The target is an iron-sulfur cluster biosynthesis family protein from Lactobacillaceae.

Target sequence: MDIKITFDSEAAEILKNKKAANEAILLDLDDGVGMFSKVGQCSLDTSFRILLVEKDIDFKSDYSVEIDSNIDPIYIKASSDYIFTENITFRVRPNSQTLQMSSSAGLIDGTVNVEHIKKEEV

Starting minibinder sequence: HLSKKEREEIIPFLRRIIDRLPDFLRRLGKFRKENGLEDDPFYKGIRHFVLMIVLYLNKIIKRLQ

The predicted pose of the binder on its target:
């Protein structure tokens, strides 16, 4: 992929503080496909989650596409590849610890939560 | 709200719309790259508008299921 995901300094610090060294970063659009889908539970306020997943969990079977970033590689599902045809920036939502996802054309998702995936949840 | 029969009728309709839009976005991206239009504000705007429709429809379909 030629595109890059960039976290601004505040967003990068939040991820670095939350992420353990043995975790990978997934950017998840729940379209009903994949091992972490929560079909039937939906908030109309959010589209994306950032998932922190232990590297020994076999997430690459579903999240097979790697995108460059200014922190760690970001993994997405192949079914989401159409979203990542432009560079993406994450910033911290004002007055919160929640992230905002944008491209040069505007805001994509104003509420992106960071979640840990536990082995017992897989 | 919608009955089970109404949901069974509208979900396939919405699915047909949402299944075509990702391919449109892939083709638009290829067209823009091949023609040097990646920074063109008009095509950035079209892409962004269509992407927002896809994301919104995805939310609706998930809720109806």
């Amino acid at each position: 992929m030629d595109i890059k995901i960039t976290f601004d300094s505040e967003a990068a610090e939040i991820l670095k503080n939350k992420k353990a060294a043995n975790e990978a970063i997934l950017l998840d659009l729940d379209d009903g496909v994949g091992m972490f889908s929560k079909v039937g539970q939906c908030s109309l306020d959010t589209s994306f989650r950032i998932l922190l997943v232990e590297k020994d969990i076999d997430f690459k079977s579903d999240y097979s596409v790697e995108i460059d970033s200014n922190i760690d590689p970001i993994y997405i599902k192949a079914s989401s590849d159409y979203i990542f045809t432009e560079n993406i920036t994450f910033r911290v939502r004002p007055n919160s610890q929640t992230l905002q996802m944008s491209s040069s054309a505007g805001l994509i998702d104003g509420t992106v939560n960071v979640e840990h995936i536990k082995k017992e949840e897989v | 709200h919608l009955s089970k029969k109404e949901r069974e009728e509208i979900i396939p309709f919405l699915r047909r719309i949402i299944d075509r839009l990702p391919d449109f976005l892939r083709r638009l991206g290829k067209f823009r790259k091949e023609n040097g239009l990646e920074d063109d504000p008009f095509y950035k705007g079209i892409r962004h508008f269509v992407l927002m429709i896809v994301l919104y429809l995805n939310k609706i379909i998930k809720r109806l299921q």

Every structure and every change in binding described here is a computed prediction, not a measurement.

The first mutant, P22S, is predicted to bind better than the starting sequence. In the binder's first helix, Ser22 rests against the target's Tyr82 just as proline does, and binder Arg32 gains packing against target Glu86. Serine may suit the helix better than the rigid proline, though the contacts alone do not establish this. The mutant becomes the parent sequence, on which further mutations are made and judged.

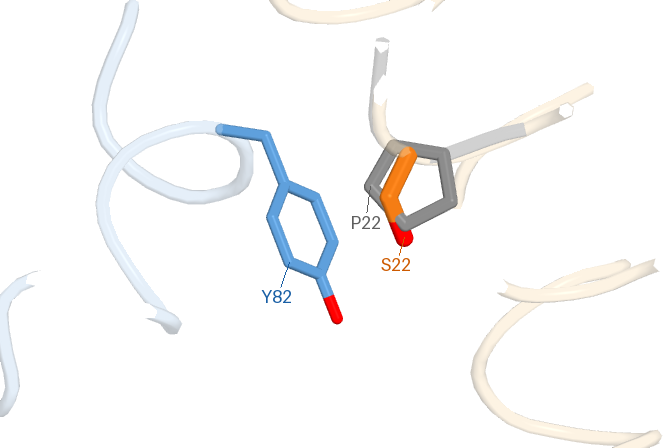
P22S beside target Tyr82, with the old side chain in gray, the new one in orange and the target in blue. Each close-up shows one of several predicted models, with close polar atoms joined by dashes; some don't hold up in repeat predictions, and the text doesn't count them.

At the same position, S22H is expected to reduce affinity sharply. Histidine keeps the contact with target Tyr82 and even adds a hydrogen bond to it, so the contacts do not explain the loss. One possibility is that the ring is too bulky for this spot. Ser22 stays.

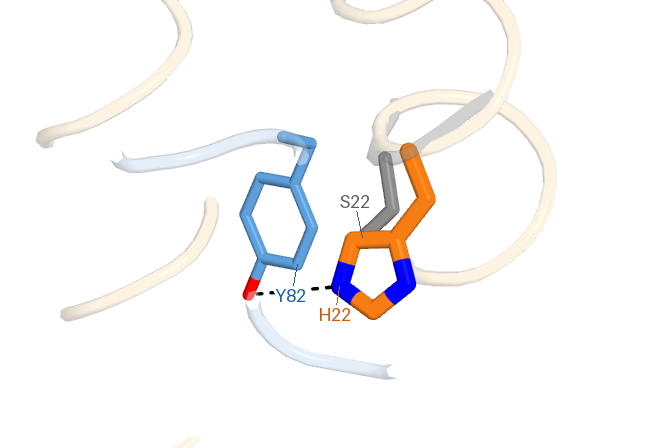
S22H shown with target Tyr82.

R47E, in the second helix, is less likely to bind, by the model. The binder's Arg47 forms a salt bridge with target Glu86 and hydrogen bonds to target Ser103 and the Ile83 backbone. Glutamate trades these for packing and a hydrogen bond with target Thr85. It also places a negative charge near Glu86, and that repulsion probably contributes to the result.

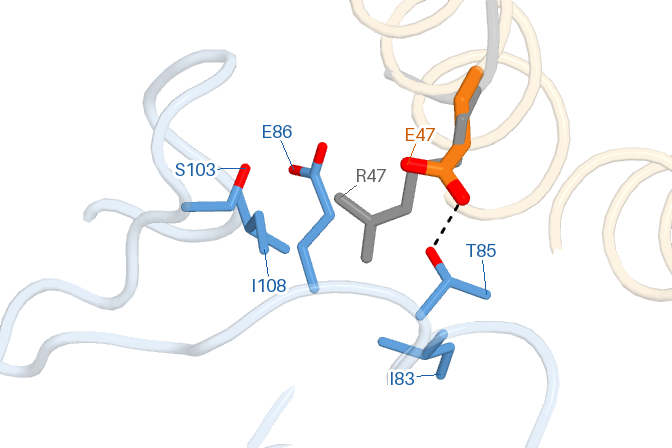
R47E with target Ile83, Thr85, Glu86 and Ser103.

H48F leaves predicted binding about the same. The binder's His48 lies against target Ala105 and Gly106, and phenylalanine keeps those contacts while also reaching Leu107. Either ring seems able to cover this patch, and with no clear gain the parent sequence keeps histidine.

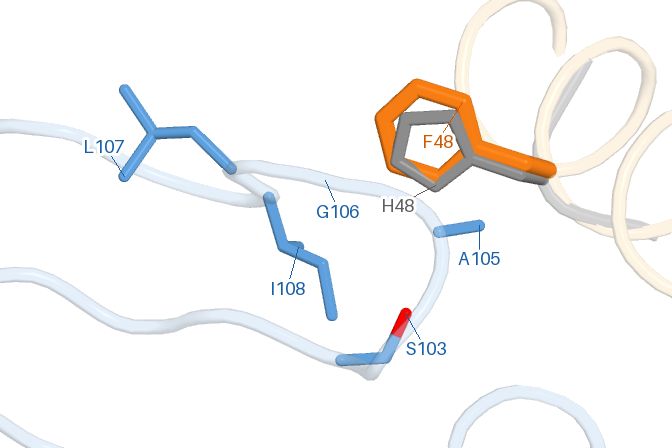
H48F next to target Ala105, Gly106 and Leu107.

The R47F mutant is predicted to bind about as well as the parent sequence. Arginine's salt bridge and hydrogen bonds give way to a ring lying against target Thr85 and Glu86. Other contacts shift too: binder Ser22 gains a hydrogen bond to target Tyr82, while binder Lys33 loses its salt bridge to target Asp2. Packing by a large side chain can apparently stand in for the polar bonds, but the mutation is not adopted.

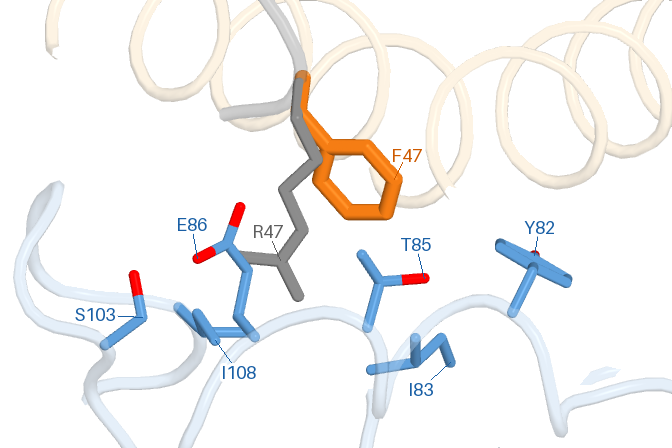
R47F among target Tyr82, Ile83, Thr85 and Glu86.

With L55K, the model makes binding far less likely. Leu55, in the binder's second helix, sits against the hydrophobic Leu29 and Phe48 of the target. Lysine leaves Leu29, forming a salt bridge with target Asp109 and a hydrogen bond to the Ile108 backbone, while binder Asn58 loses its hydrogen bond to the backbone of target Asp30. The new bonds probably cannot repay the cost of bringing a charge into a greasy site.

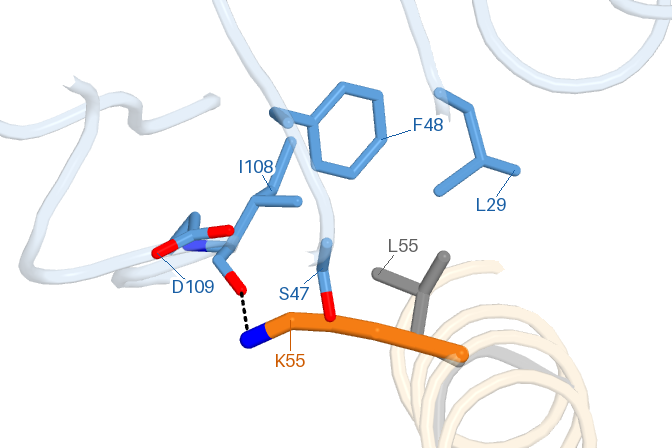
L55K with target Leu29, Phe48, Ile108 and Asp109.

L25I is predicted to bind worse. Both isomers contact target Tyr82 from the first helix, but the salt bridges from binder Lys33 to target Asp2 and from binder Arg47 to target Glu86 disappear, even as binder Arg47 and His48 gain hydrogen bonds to the target backbone. Isoleucine branches closer to the main chain, which may alter how the helix sits.

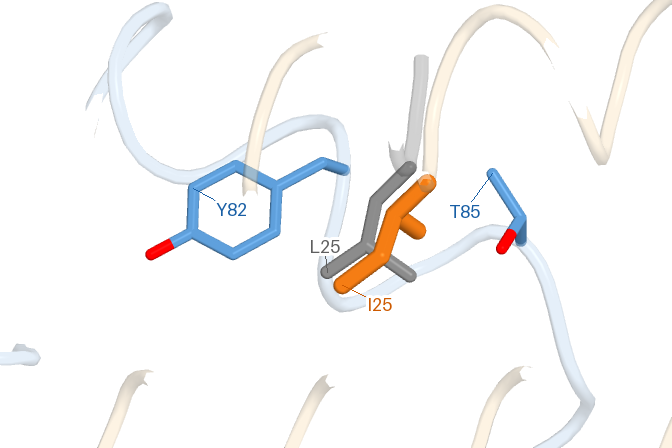
L25I near target Tyr82 and Thr85.

The mutation R47A is expected to reduce affinity. Alanine makes no lasting contact with the target, so arginine's interactions with Ile83, Glu86 and Ser103 go unreplaced. Read alongside the glutamate and phenylalanine mutants, this suggests that position 47 needs a side chain large enough to reach the target and free of negative charge.

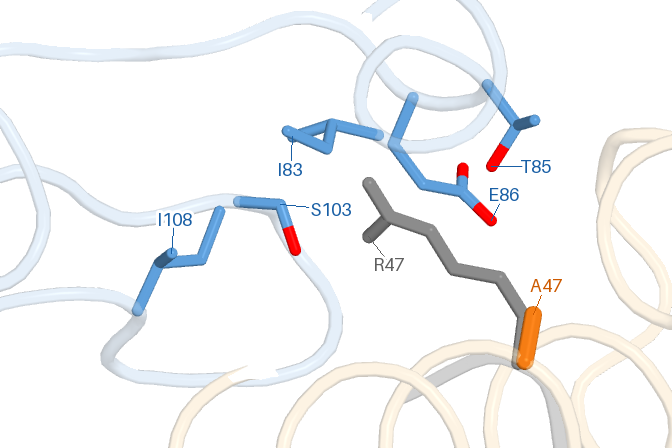
R47A facing target Ile83, Glu86 and Ser103.

For R26Y, predicted binding is much worse. From the binder's first helix, Arg26 makes a salt bridge with target Asp81, donates a hydrogen bond to the Ser79 backbone and lies along Asp81 and Tyr82. Tyrosine only grazes Tyr82. Here an aromatic ring appears to be no substitute for a long, positively charged side chain.

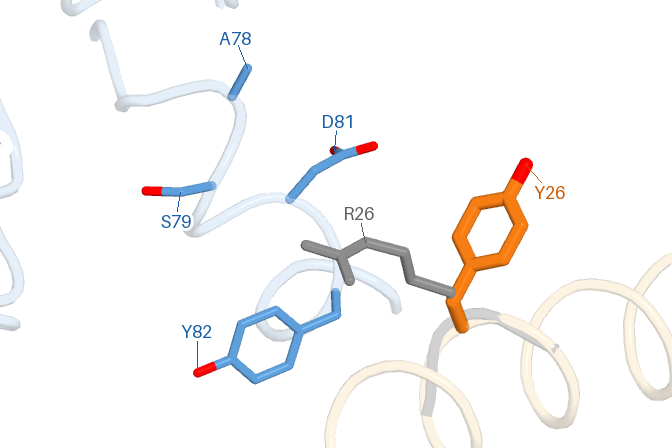
R26Y with target Ser79, Asp81 and Tyr82.

R32K has no clear effect on expected affinity. Lysine preserves the salt bridge from the binder's first helix to target Glu86, although it lacks arginine's packing against that residue. The positive charge may be what counts here, more than the group that carries it. The parent sequence retains Arg32.

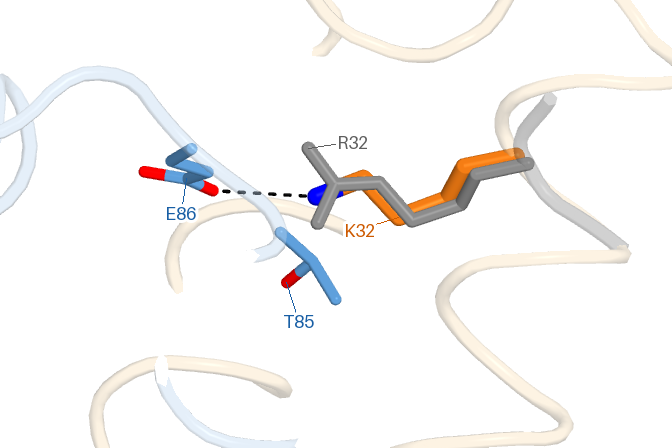
R32K beside target Thr85 and Glu86.

A large drop in affinity is predicted for L55F. Phenylalanine keeps leucine's contacts with target Leu29 and Phe48 and extends to Ile83 and Ile108. Its neighbours give ground, however: binder Leu51 no longer packs against target Ile108, nor binder Asn58 against target Asp31. The larger ring probably crowds the site, so being hydrophobic is not enough.

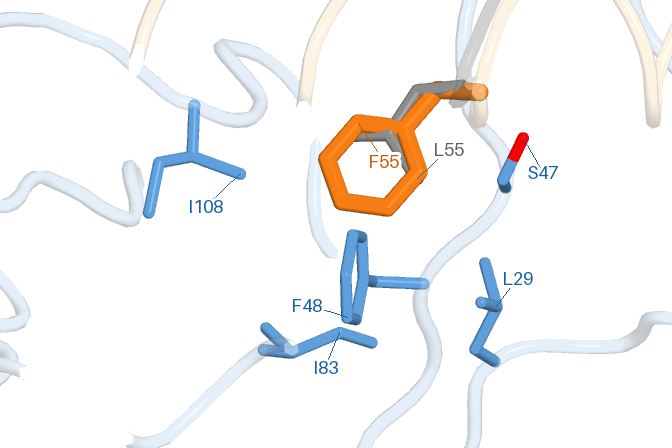
L55F among target Leu29, Phe48, Ile83 and Ile108.

D19K is expected to enhance affinity. Neither aspartate nor lysine at this first-helix position stays in contact with the target, so no direct interaction explains the gain. Elsewhere, binder Leu55 picks up packing with target Ser47, and binder Lys59 with target Asp45. Because the target site is rich in acidic residues, reversing a negative charge on the binder may improve longer-range attraction. The parent sequence now carries D19K/P22S.

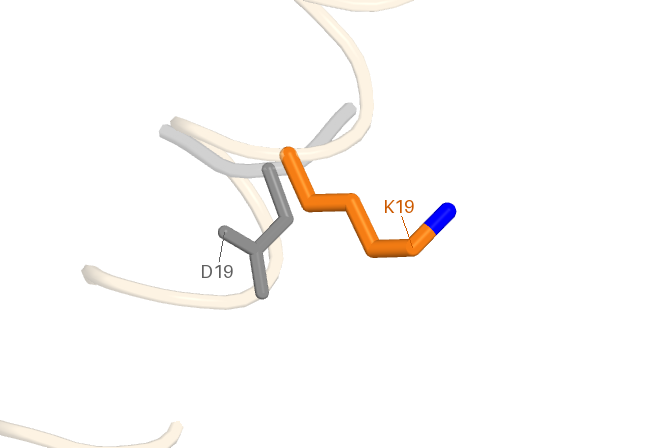
D19K on the binder, with no target residue close enough to be drawn.

Compared with this new parent sequence, K62N is predicted to bind worse. Near the end of the binder's second helix, Lys62 forms a salt bridge with target Asp30, hydrogen bonds to the backbones of Ser43 and Thr46, and leans on Leu44. Asparagine manages only a hydrogen bond to the Asp30 backbone, and binder Lys59 loses its hold on target Asp45. Both length and charge are likely to help in engaging these loops.

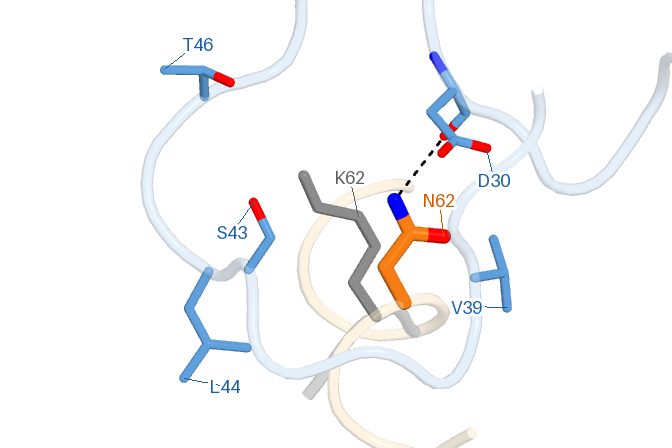
K62N with target Asp30, Ser43, Leu44 and Thr46.

By the model, R26Q is far less likely to bind. The mutant cannot be placed reliably on the target, so its contacts cannot be read. Glutamine can form hydrogen bonds but, like tyrosine, cannot reproduce arginine's salt bridge to target Asp81, which supports the idea that this charge pair matters.

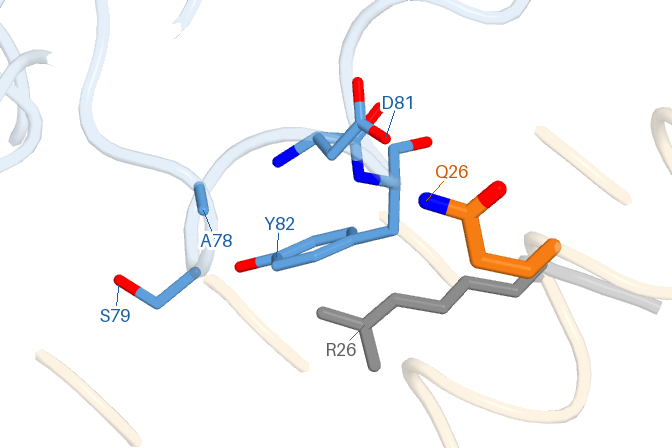
R26Q shown with target Ser79, Asp81 and Tyr82.

L55T is expected to reduce affinity greatly. Leucine in the current parent sequence nestles against target Ser47 and Phe48, whereas threonine only brushes them, and binder Asn58 again loses its hydrogen bond to the backbone of target Asp30. With a smaller polar residue, a charged one and a bulky aromatic all faring badly, the site seems to need both leucine's size and its nonpolar surface.

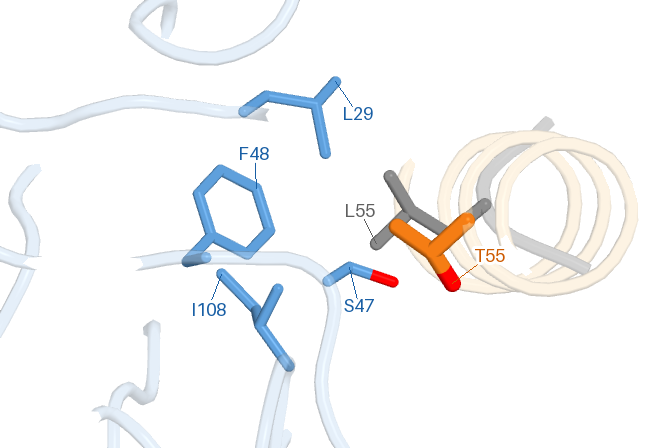
L55T near target Leu29, Ser47 and Phe48.

The L25N mutant is predicted to bind much worse. Binder Leu25 normally rests on target Tyr82, but with asparagine the model finds no dependable arrangement of the complex, leaving no new contacts to compare. The milder loss with isoleucine suggests that a hydrophobic partner for Tyr82 matters most, with leucine's shape adding to the fit.

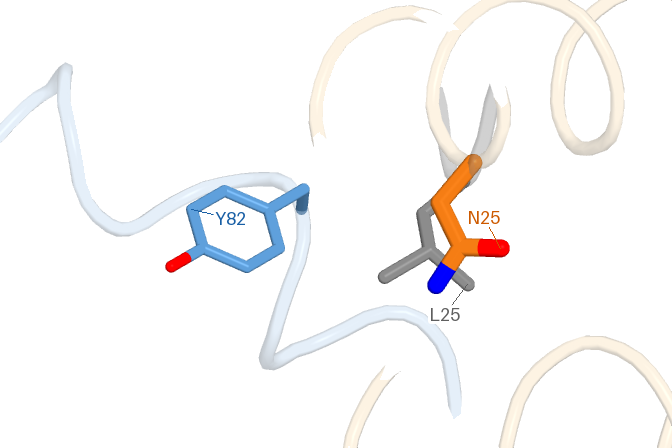
L25N shown with target Tyr82.

With G29H, expected affinity is essentially unchanged. Gly29 in the binder's first helix scarcely reaches target Thr85, while histidine settles against it. Binder Arg47 gains a hydrogen bond to the same threonine, but binder Leu51 loses contact with target Ile108. These changes may offset each other, and glycine stays.

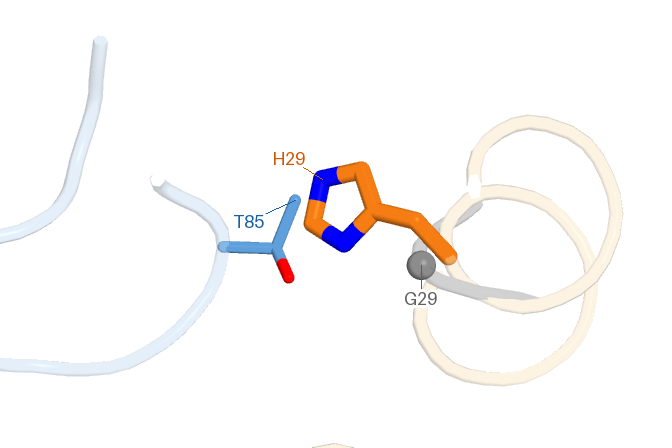
G29H next to target Thr85.

The best design overall is D19K/P22S, which is predicted to bind far better than the starting sequence and has a confidently modelled interface.

Final sequence: HLSKKEREEIIPFLRRIIKRLSDFLRRLGKFRKENGLEDDPFYKGIRHFVLMIVLYLNKIIKRLQ

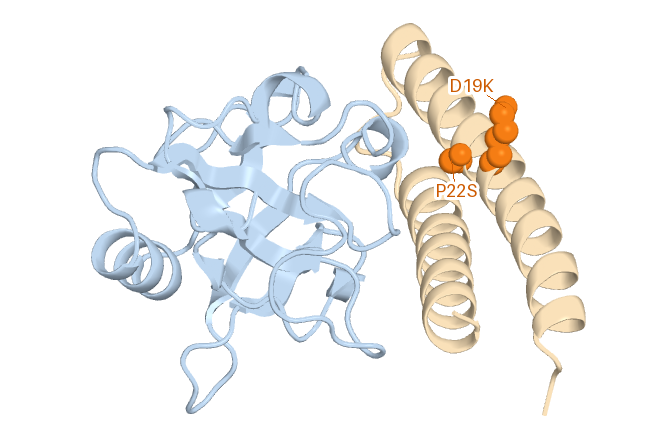
The final complex, with the target in pale blue, the binder in pale orange and the side chains of Lys19 and Ser22 as orange spheres.

For this target, the predictions favor a binder with closely fitted hydrophobic contacts surrounded by positive charge. On the first helix, Ser22, Leu25 and Arg26 gather around target Tyr82. Position 22 does best with the small serine, position 25 with leucine, and position 26 with an arginine that also pairs with target Asp81. On the second helix, leucine is preferred at position 55 against target Ser47 and Phe48, while binder Leu51 and Met52, which are not varied, cover target Ile108.

Around these contacts, the modelled interface pairs basic binder residues with acidic target residues: Lys62 with Asp30, Arg32 and Arg47 with Glu86, Lys33 with Asp2, and Arg63 with Asp45. Lysine is favored over aspartate at binder position 19 even without a steady contact. There is latitude in the binder for histidine at 29, lysine at 32, and phenylalanine at 47 or 48, each tried separately.

The predictions argue against histidine at binder position 22, a polar or beta-branched residue at 25, neutral replacements at 26 or 62, an acidic or very small residue at 47, and a charged, bulkier or smaller polar residue at 55. An added hydrogen bond or salt bridge is not enough to improve predicted binding when the side chain otherwise suits its site poorly.